A nanobody against ribosomal protein uS5

The target was small ribosomal subunit protein uS5 from Pelodictyon phaeoclathratiforme: MAKTSAKNIRPGELNLKEKLVHINRTAKVVKGGKRFGFNAIVVVGDKEGHVGYGLGKANEVQDAIAKGIEDGKKNVIKVPIVKGTIPHQIVAKFGSAKVMMKPATPGTGLIAGGAVRAVLEMAGIHDILTKSLGSSNPHNVVKAAIKGLQSISDAYDVGERRSKSLKEVFES

The starting binder was a nanobody, numbered sequentially rather than by an antibody scheme: QLQLVESGGGLVQAGGSMRLSCAASRNIRFMITGWHRQAPGKQRELVAKIDQDRTDYADSVKGRFTISRDNTKNTVYLQMNSLKVEDTAVYYCAAKQYSARGAYWGQGTQVTVSS

Here is the predicted structure of the unmutated complex.
């Protein structure tokens, strides 16, 4: 059986846990009055290098959370974790959110604000330094953090493919 | 409708320990839950609350009381150590959904600390 690809691990093969990051009440003016609803952002992850986020919208709090969980399970990424941290520094942006993430030595701990902390904890990162450089909107901060981790994963995968290609040429 | 039932109260000597339990009739995993108390002639005050993995305590109980929650049993606990006479009160369990205006309350359990 072939080894699982980091990017193609299916949600059903992971022991995913969830953490509610934020929920807010929404109102829209419609014919006949206002309609109320809820938006939830949820982080899911196995604390072993797999993390994702989901967004849920519903008329009830518990339904919005449940939809967020289901959405998050569909969008899980694998983060290359090296000795409890990320391989290199990244500054990630989404909307007005800007999040710097810097590798740290063992024992440093997870230095992050609440929304970023949820992403990094659920990814299984133990030692990292972060700083929010822009908007504190939890939705954008989570998206920025995930986008940053994805960009590290993408770069890691490209490097592996090139390594194998070179080895095949020289070792055949 | 969420129902909350406290148990574990009673009489205890100063310096002793007691554990309160609050059983919820529904899932409380994504609710803010906690304990309040009301001593005779005083206003009800927050003792401790738990929000997922965050805990907060009143200054008067820090280091002596520990709040915890077992989401599989839908139960919130308050471990009270080094009890003092001034801890004597009716203790109420409370639960609140995010973005809700009100909270659900239990009927309370009496804790009496004797000297």
């Amino acid at each position: 059986m072939a080894k699982t690809s980091a990017k193609n691990i299916r949600p059903g093969e992971l022991n995913l846990k969830e953490k509610l990051v934020h929920i807010n009440r929404t109102a829209k003016v419609v014919k006949g009055g206002k309609r109320f609803g809820f938006n939830a952002i949820v982080v899911v992850g196995d604390k072993e290098g797999h993390v994702g986020y989901g967004l849920g919208k519903a008329n009830e709090v518990q339904d919005a959370i449940a939809k967020g969980i289901e959405d998050g399970k569909k969008n899980v990424i694998k983060v290359p974790i090296v000795k409890g941290t990320i391989p290199h520094q990244i500054v990630a942006k989404f909307g007005s959110a800007k999040v710097m993430m810097k590798p740290a030595t063992p024992g440093t701990g997870l230095i992050a604000g609440g929304a970023v902390r949820a992403v990094l904890e659920m990814a299984g990162i133990h030692d990292i330094l972060t700083k929010s450089l822009g908007s504190s909107n939890p939705h954008n901060v989570v998206k920025a953090a995930i986008k940053g981790l994805q960009s590290i994963s993408d770069a890691y995968d490209v490097g592996e493919r090139r390594s194998k290609s070179l080895k095949e040429v020289f070792e055949s | 409708q969420l129902q909350l039932v406290e148990s574990g109260g009673g009489l205890v000597q100063a310096g002793g320990s007691m554990r309160l339990s609050c059983a919820a009739s529904r899932n409380i995993r994504f609710m803010i839950t906690g304990w309040h108390r009301q001593a005779p002639g005083k206003q009800r005050e927050l003792v401790a609350k738990i929000d997922q993995d965050r805990t907060d305590y009143a200054d008067s109980v820090k280091g002596r009381f520990t709040i915890s929650r077992d989401n599989t049993k839908n139960t919130v606990y308050l471990q009270m150590n080094s009890l003092k006479v001034e801890d004597t009160a009716v203790y109420y369990c409370a639960a609140k959904q995010y973005s809700a205006r009100g909270a659900y309350w239990g009927q309370g359990t009496q804790v009496t600390v004797s000297s």

Nothing here was measured; all structures and outcomes were predicted.

Introduced into the starting binder, Y98M produced a large predicted gain in binding. The tyrosine, in CDR3, had rested against target L20 and I23; methionine kept both and added H22. Elsewhere, binder Q52 gained contact with target K19, and binder R101 left the like-charged target R25, although binder R54 approached target R117. A flexible nonpolar chain may have suited the loop as it then stood. This variant became the parent sequence, the best so far and the basis for further mutations.

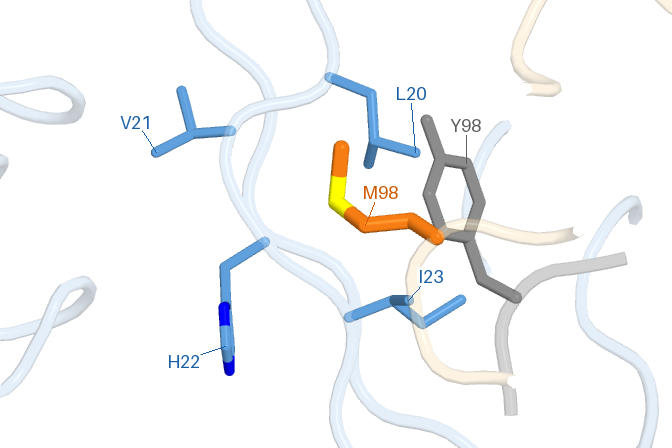
Y98M beside target L20, V21, H22 and I23, with the old side chain gray, the new one orange and target residues blue. Only one of the repeated predictions is pictured each time, with dashes for its possible hydrogen bonds; only those that persist from model to model count as bonds in the text.

Introduced into the binder, F30Y+D53G+S99G gave a predicted affinity that was severely compromised. F30, in CDR1, had lain against target L20, I65 and I69; D53, in CDR2, had formed salt bridges with target K19 and K47; S99, in CDR3, had only grazed target I23. The variant could not be placed reliably. A hydroxyl on a hydrophobic patch or the loss of ion pairs might have been responsible.

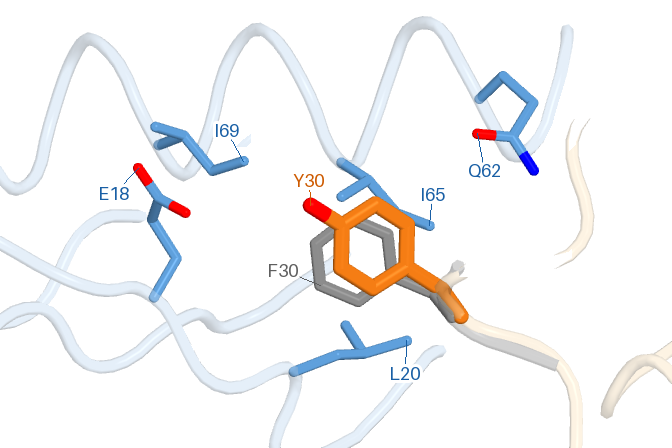
F30Y laid onto the parent pose, with target E18, L20, Q62, I65 and I69.

Q52M was predicted to be a large regression from the parent sequence. This CDR2 glutamine had touched target K19 and L20 and hydrogen-bonded to the L20 backbone. No dependable pose emerged with methionine, which is similar in length but lacks the amide, suggesting that the hydrogen bond mattered.

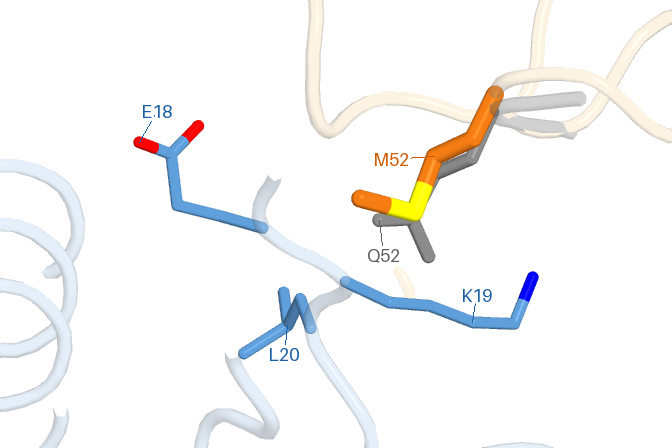
Q52M laid onto the parent pose, with target E18, K19 and L20.

In the parent sequence, M98W produced a large loss in predicted binding. Methionine had fitted against target L20, H22 and I23, whereas the tryptophan variant found no convincing position. The rigid double ring was probably too bulky for this site.

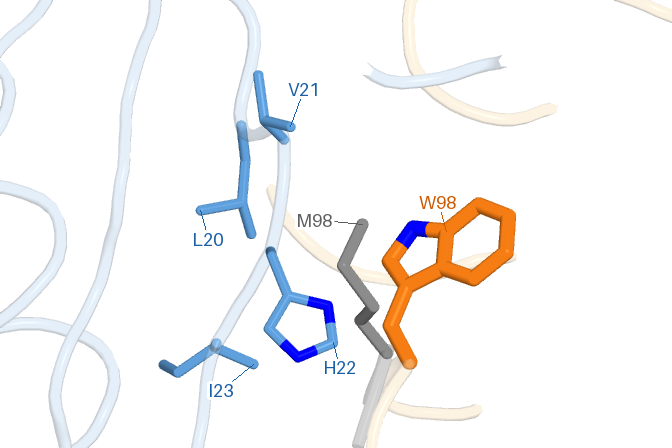
M98W laid onto the parent pose, with target L20, V21, H22 and I23.

With D53A+S99M, computed affinity was badly compromised. Alanine removed the carboxylate that had paired with target K19 and K47, while methionine enlarged a side chain near target I23. The pose became uncertain. A second setback on removing D53 pointed to its charge, although neither variant isolated it.

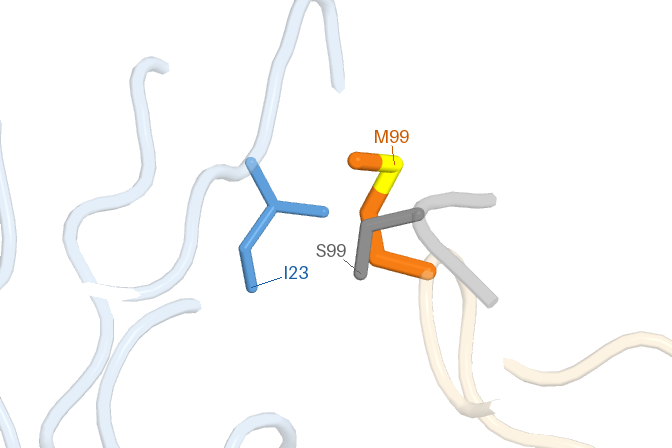
S99M beside target I23.

F30V marked a steep predicted regression from the parent sequence, leaving no trustworthy pose. Valine is hydrophobic too, but short and branched, and presumably could not span target L20, I65 and I69 as the phenyl ring had. Nonpolar character alone appeared insufficient.

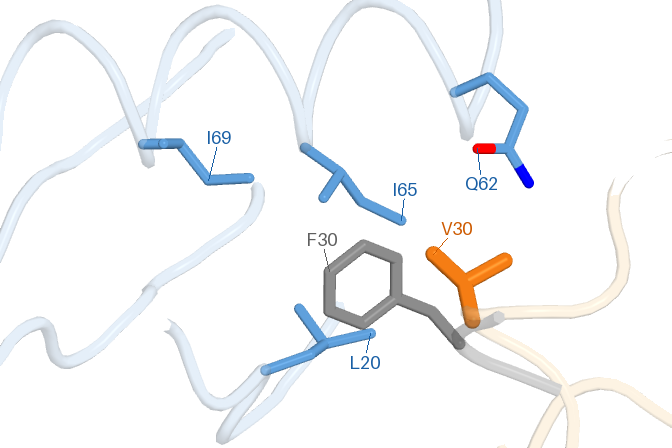
F30V laid onto the parent pose, with target L20, Q62, I65 and I69.

Introduced together, F30I+M98W produced a large loss in modelled binding. Both original side chains had met target L20, and without them the binder had no well-defined placement. Since M98W had been damaging by itself, the variant said little about isoleucine at position 30.

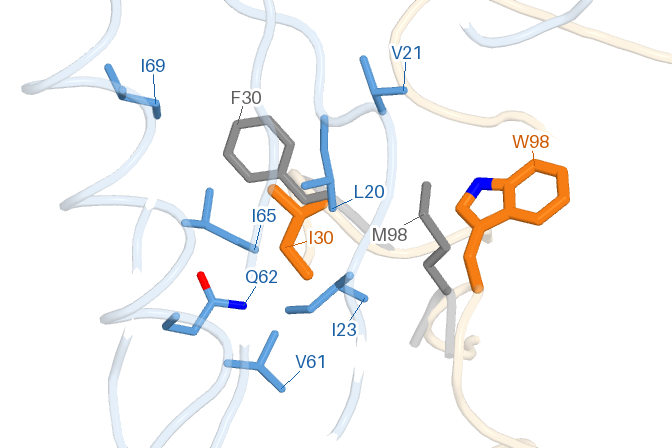
F30I+M98W laid onto the parent pose, with target residues including L20, I23, V61, I65 and I69.

N27Q+Q52W+D53Q gave a predicted affinity that was greatly weakened. N27, in CDR1, had merely brushed target Q62, but the CDR2 mutations replaced the residue bonded to the target L20 backbone and neutralized the partner of target K19 and K47. Those changes seemed the likelier causes, though there was no reliable pose to examine.

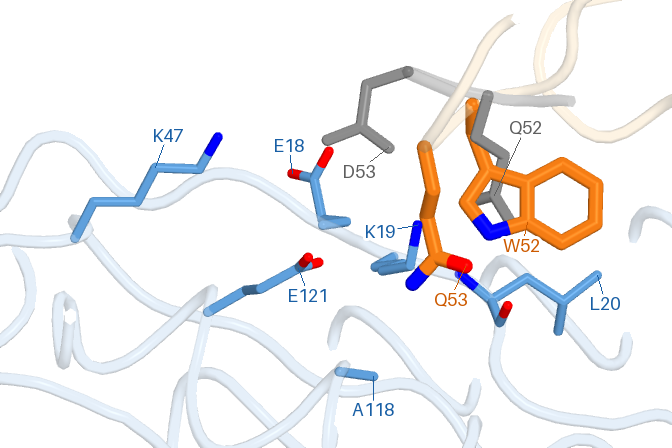
Q52W+D53Q laid onto the parent pose, with target E18, K19, L20, K47, A118 and E121.

Q97E+S99G+R101P, all in CDR3, was a predicted regression from the parent sequence. Glutamate kept the glutamine's contact with target V61, G99 lightly touched target I23 and R25, and position 101 made no lasting contact before or after. The contacts did not explain the loss; a charge beside valine or a proline constraining the loop might have contributed.

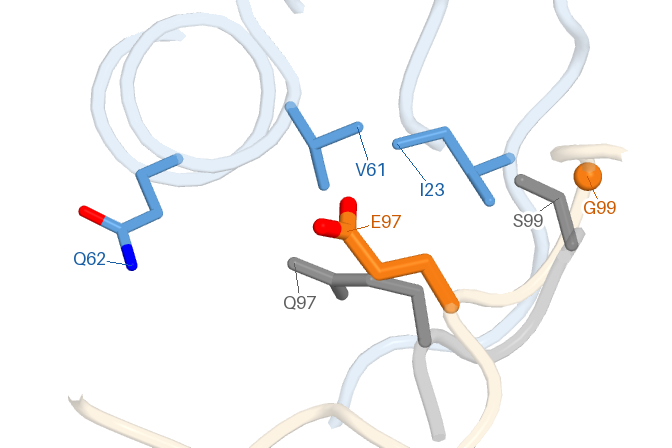
Q97E+S99G beside target I23, V61 and Q62.

Placed in the parent sequence, R29Q+S99G produced a large predicted loss in binding. R29, in CDR1, had formed a salt bridge with target E18, which neutral glutamine could not reproduce, and glycine may have loosened CDR3 near target I23. The binding geometry was unresolved. The ion pair may have mattered in this setting, but the two effects could not be separated.

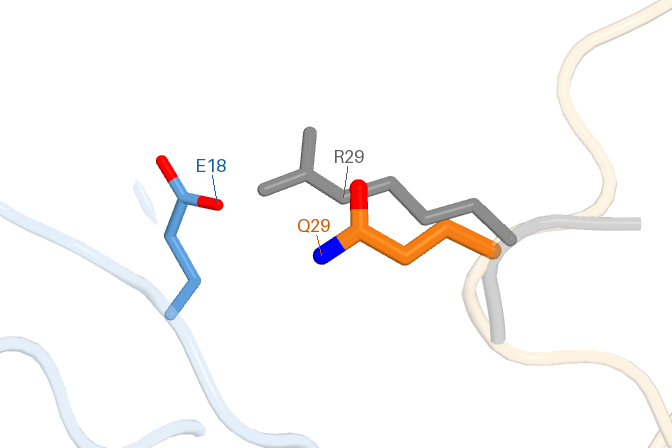
R29Q beside target E18.

N27Y+Q97I+M98Y left the expected affinity severely compromised. The mutations altered a glancing contact with target Q62, a contact with V61, and the packing against L20, H22 and I23, respectively, and no credible pose remained. Undoing the earlier gain at position 98 may have accounted for much of the loss.

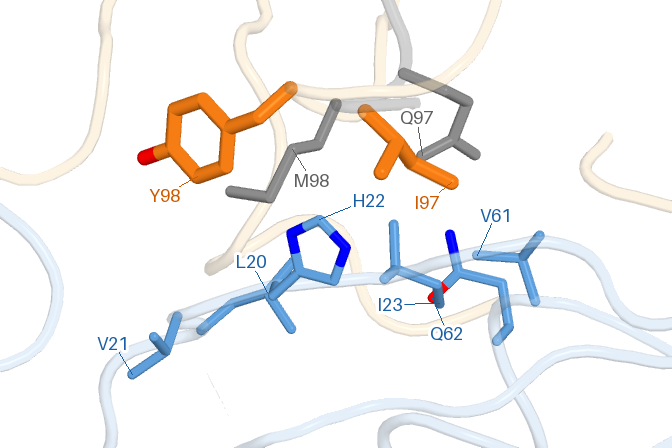
Q97I+M98Y beside target L20, V21, H22, I23, V61 and Q62.

R54E+M98F was computed to fall far below the parent sequence. Reversing the charge of R54, in CDR2, might have relieved repulsion from target R117, but no benefit was evident and the binder could not be positioned with confidence. Phenylalanine may have fitted target L20, H22 and I23 less well than methionine in this loop, although it was not tested alone.

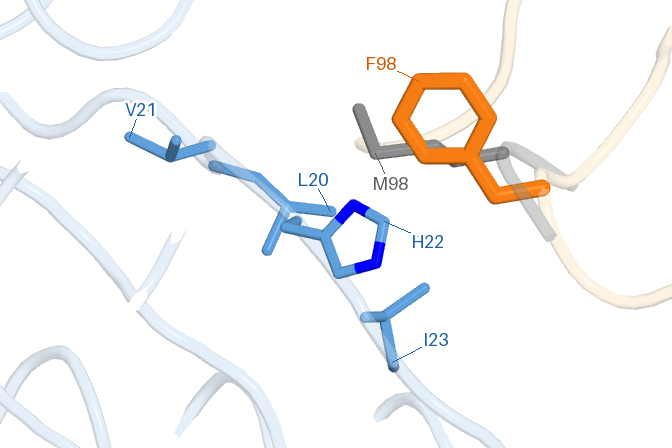
M98F laid onto the parent pose, with target L20, V21, H22 and I23.

Introduced into the parent sequence, S99G+G102S produced a predicted gain in binding. Position 99 lost its faint contact with target I23, and position 102, also in CDR3, had no persistent contact either way. The contacts offered no explanation, so an effect on loop conformation was possible. Both mutations were carried forward.

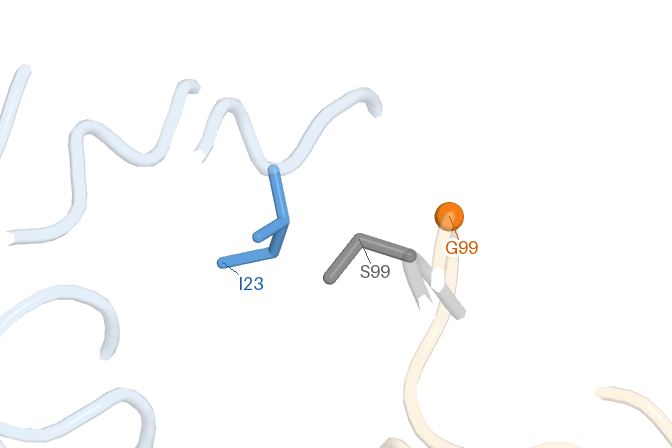
S99G beside target I23.

In this binder, R29Q+M98Y+G99F gave a predicted affinity that was improved. The pose shifted, and F99 lay against target I23, N24, R25 and F38, where glycine had made no steady contact. Methionine at 98 had most recently met target L20, V21 and H22; tyrosine met L20, I23 and V61. Q29 replaced the salt bridge to target E18 with a hydrogen bond to its backbone, and binder R54 no longer sat near target R117. R29Q and M98Y had each appeared in poorer variants, so the new phenyl ring and altered pose plausibly made them acceptable, although no mutation could be credited alone. All three entered the parent sequence.

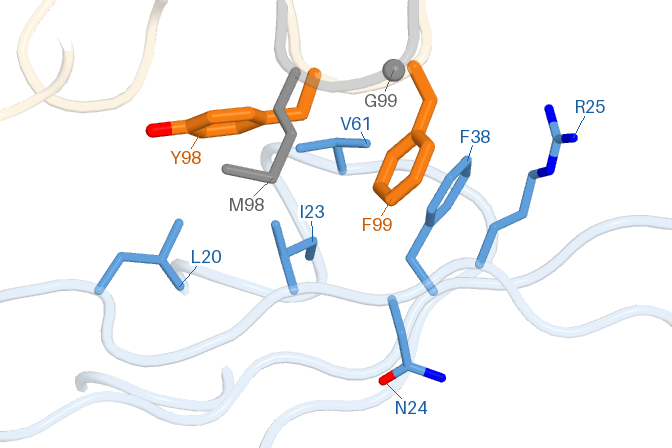
M98Y+G99F, with the old binder laid onto the new pose, beside target L20, I23, N24, R25, F38 and V61.

R26T+D53E+Y98M was a large predicted regression from that parent sequence. Position 26, in CDR1, lost a light touch on target Q62, while E53 kept the salt bridge to target K19 and avoided target E121. Methionine retained only target I23, giving up the tyrosine's contacts with L20 and V61. New contact between binder Q52 and target K19, and a hydrogen bond from binder Q97 to target Q62, did not compensate. Reduced packing at 98 was a plausible cause, suggesting that the preferred residue there depended on its neighbours and the pose.

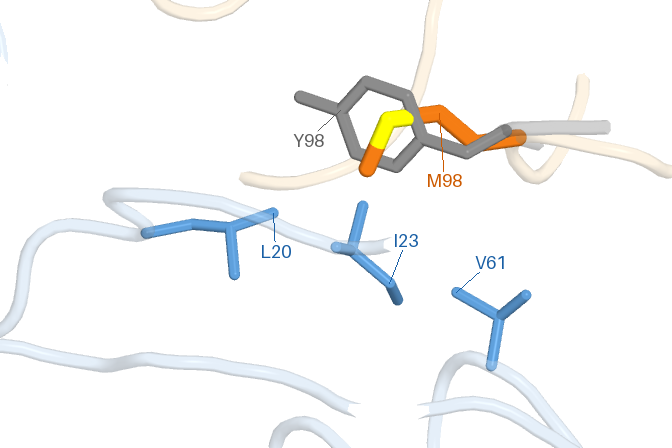
Y98M beside target L20, I23 and V61.

The best design was therefore the R29Q+M98Y+G99F variant, which differed from the start by R29Q+S99F+G102S. Its interface was modelled with confidence and its predicted binding was far better than at the start. Its sequence was: QLQLVESGGGLVQAGGSMRLSCAASRNIQFMITGWHRQAPGKQRELVAKIDQDRTDYADSVKGRFTISRDNTKNTVYLQMNSLKVEDTAVYYCAAKQYFARSAYWGQGTQVTVSS

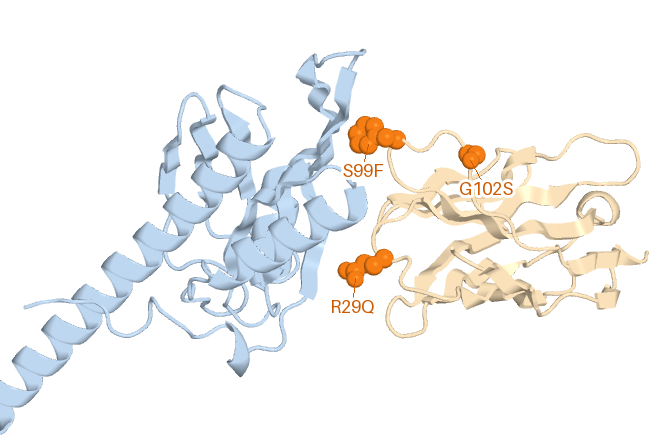
The final complex, with the target pale blue, the binder pale orange and side chains differing from the start as orange spheres.

Overall, the predictions favored a binder that covered the target's nonpolar strand and helix surface with three side chains: phenylalanine at 30 against L20, I65 and I69, tyrosine at 98 against L20, I23 and V61, and phenylalanine at 99 against I23, N24, R25 and F38. Methionine was preferred at 98 while residue 99 was small. Polar residues completed the interface, with binder Q52 and Q29 bonding to the backbone of target L20 and E18, binder D53 pairing with target K19, and binder Q97 resting on target V61 and Q62. The clearest changes to avoid were shrinking F30 to valine, removing the amide at 52 and placing tryptophan at 98. Neutralizing D53 also appeared unfavorable, though that evidence came only from combined mutations.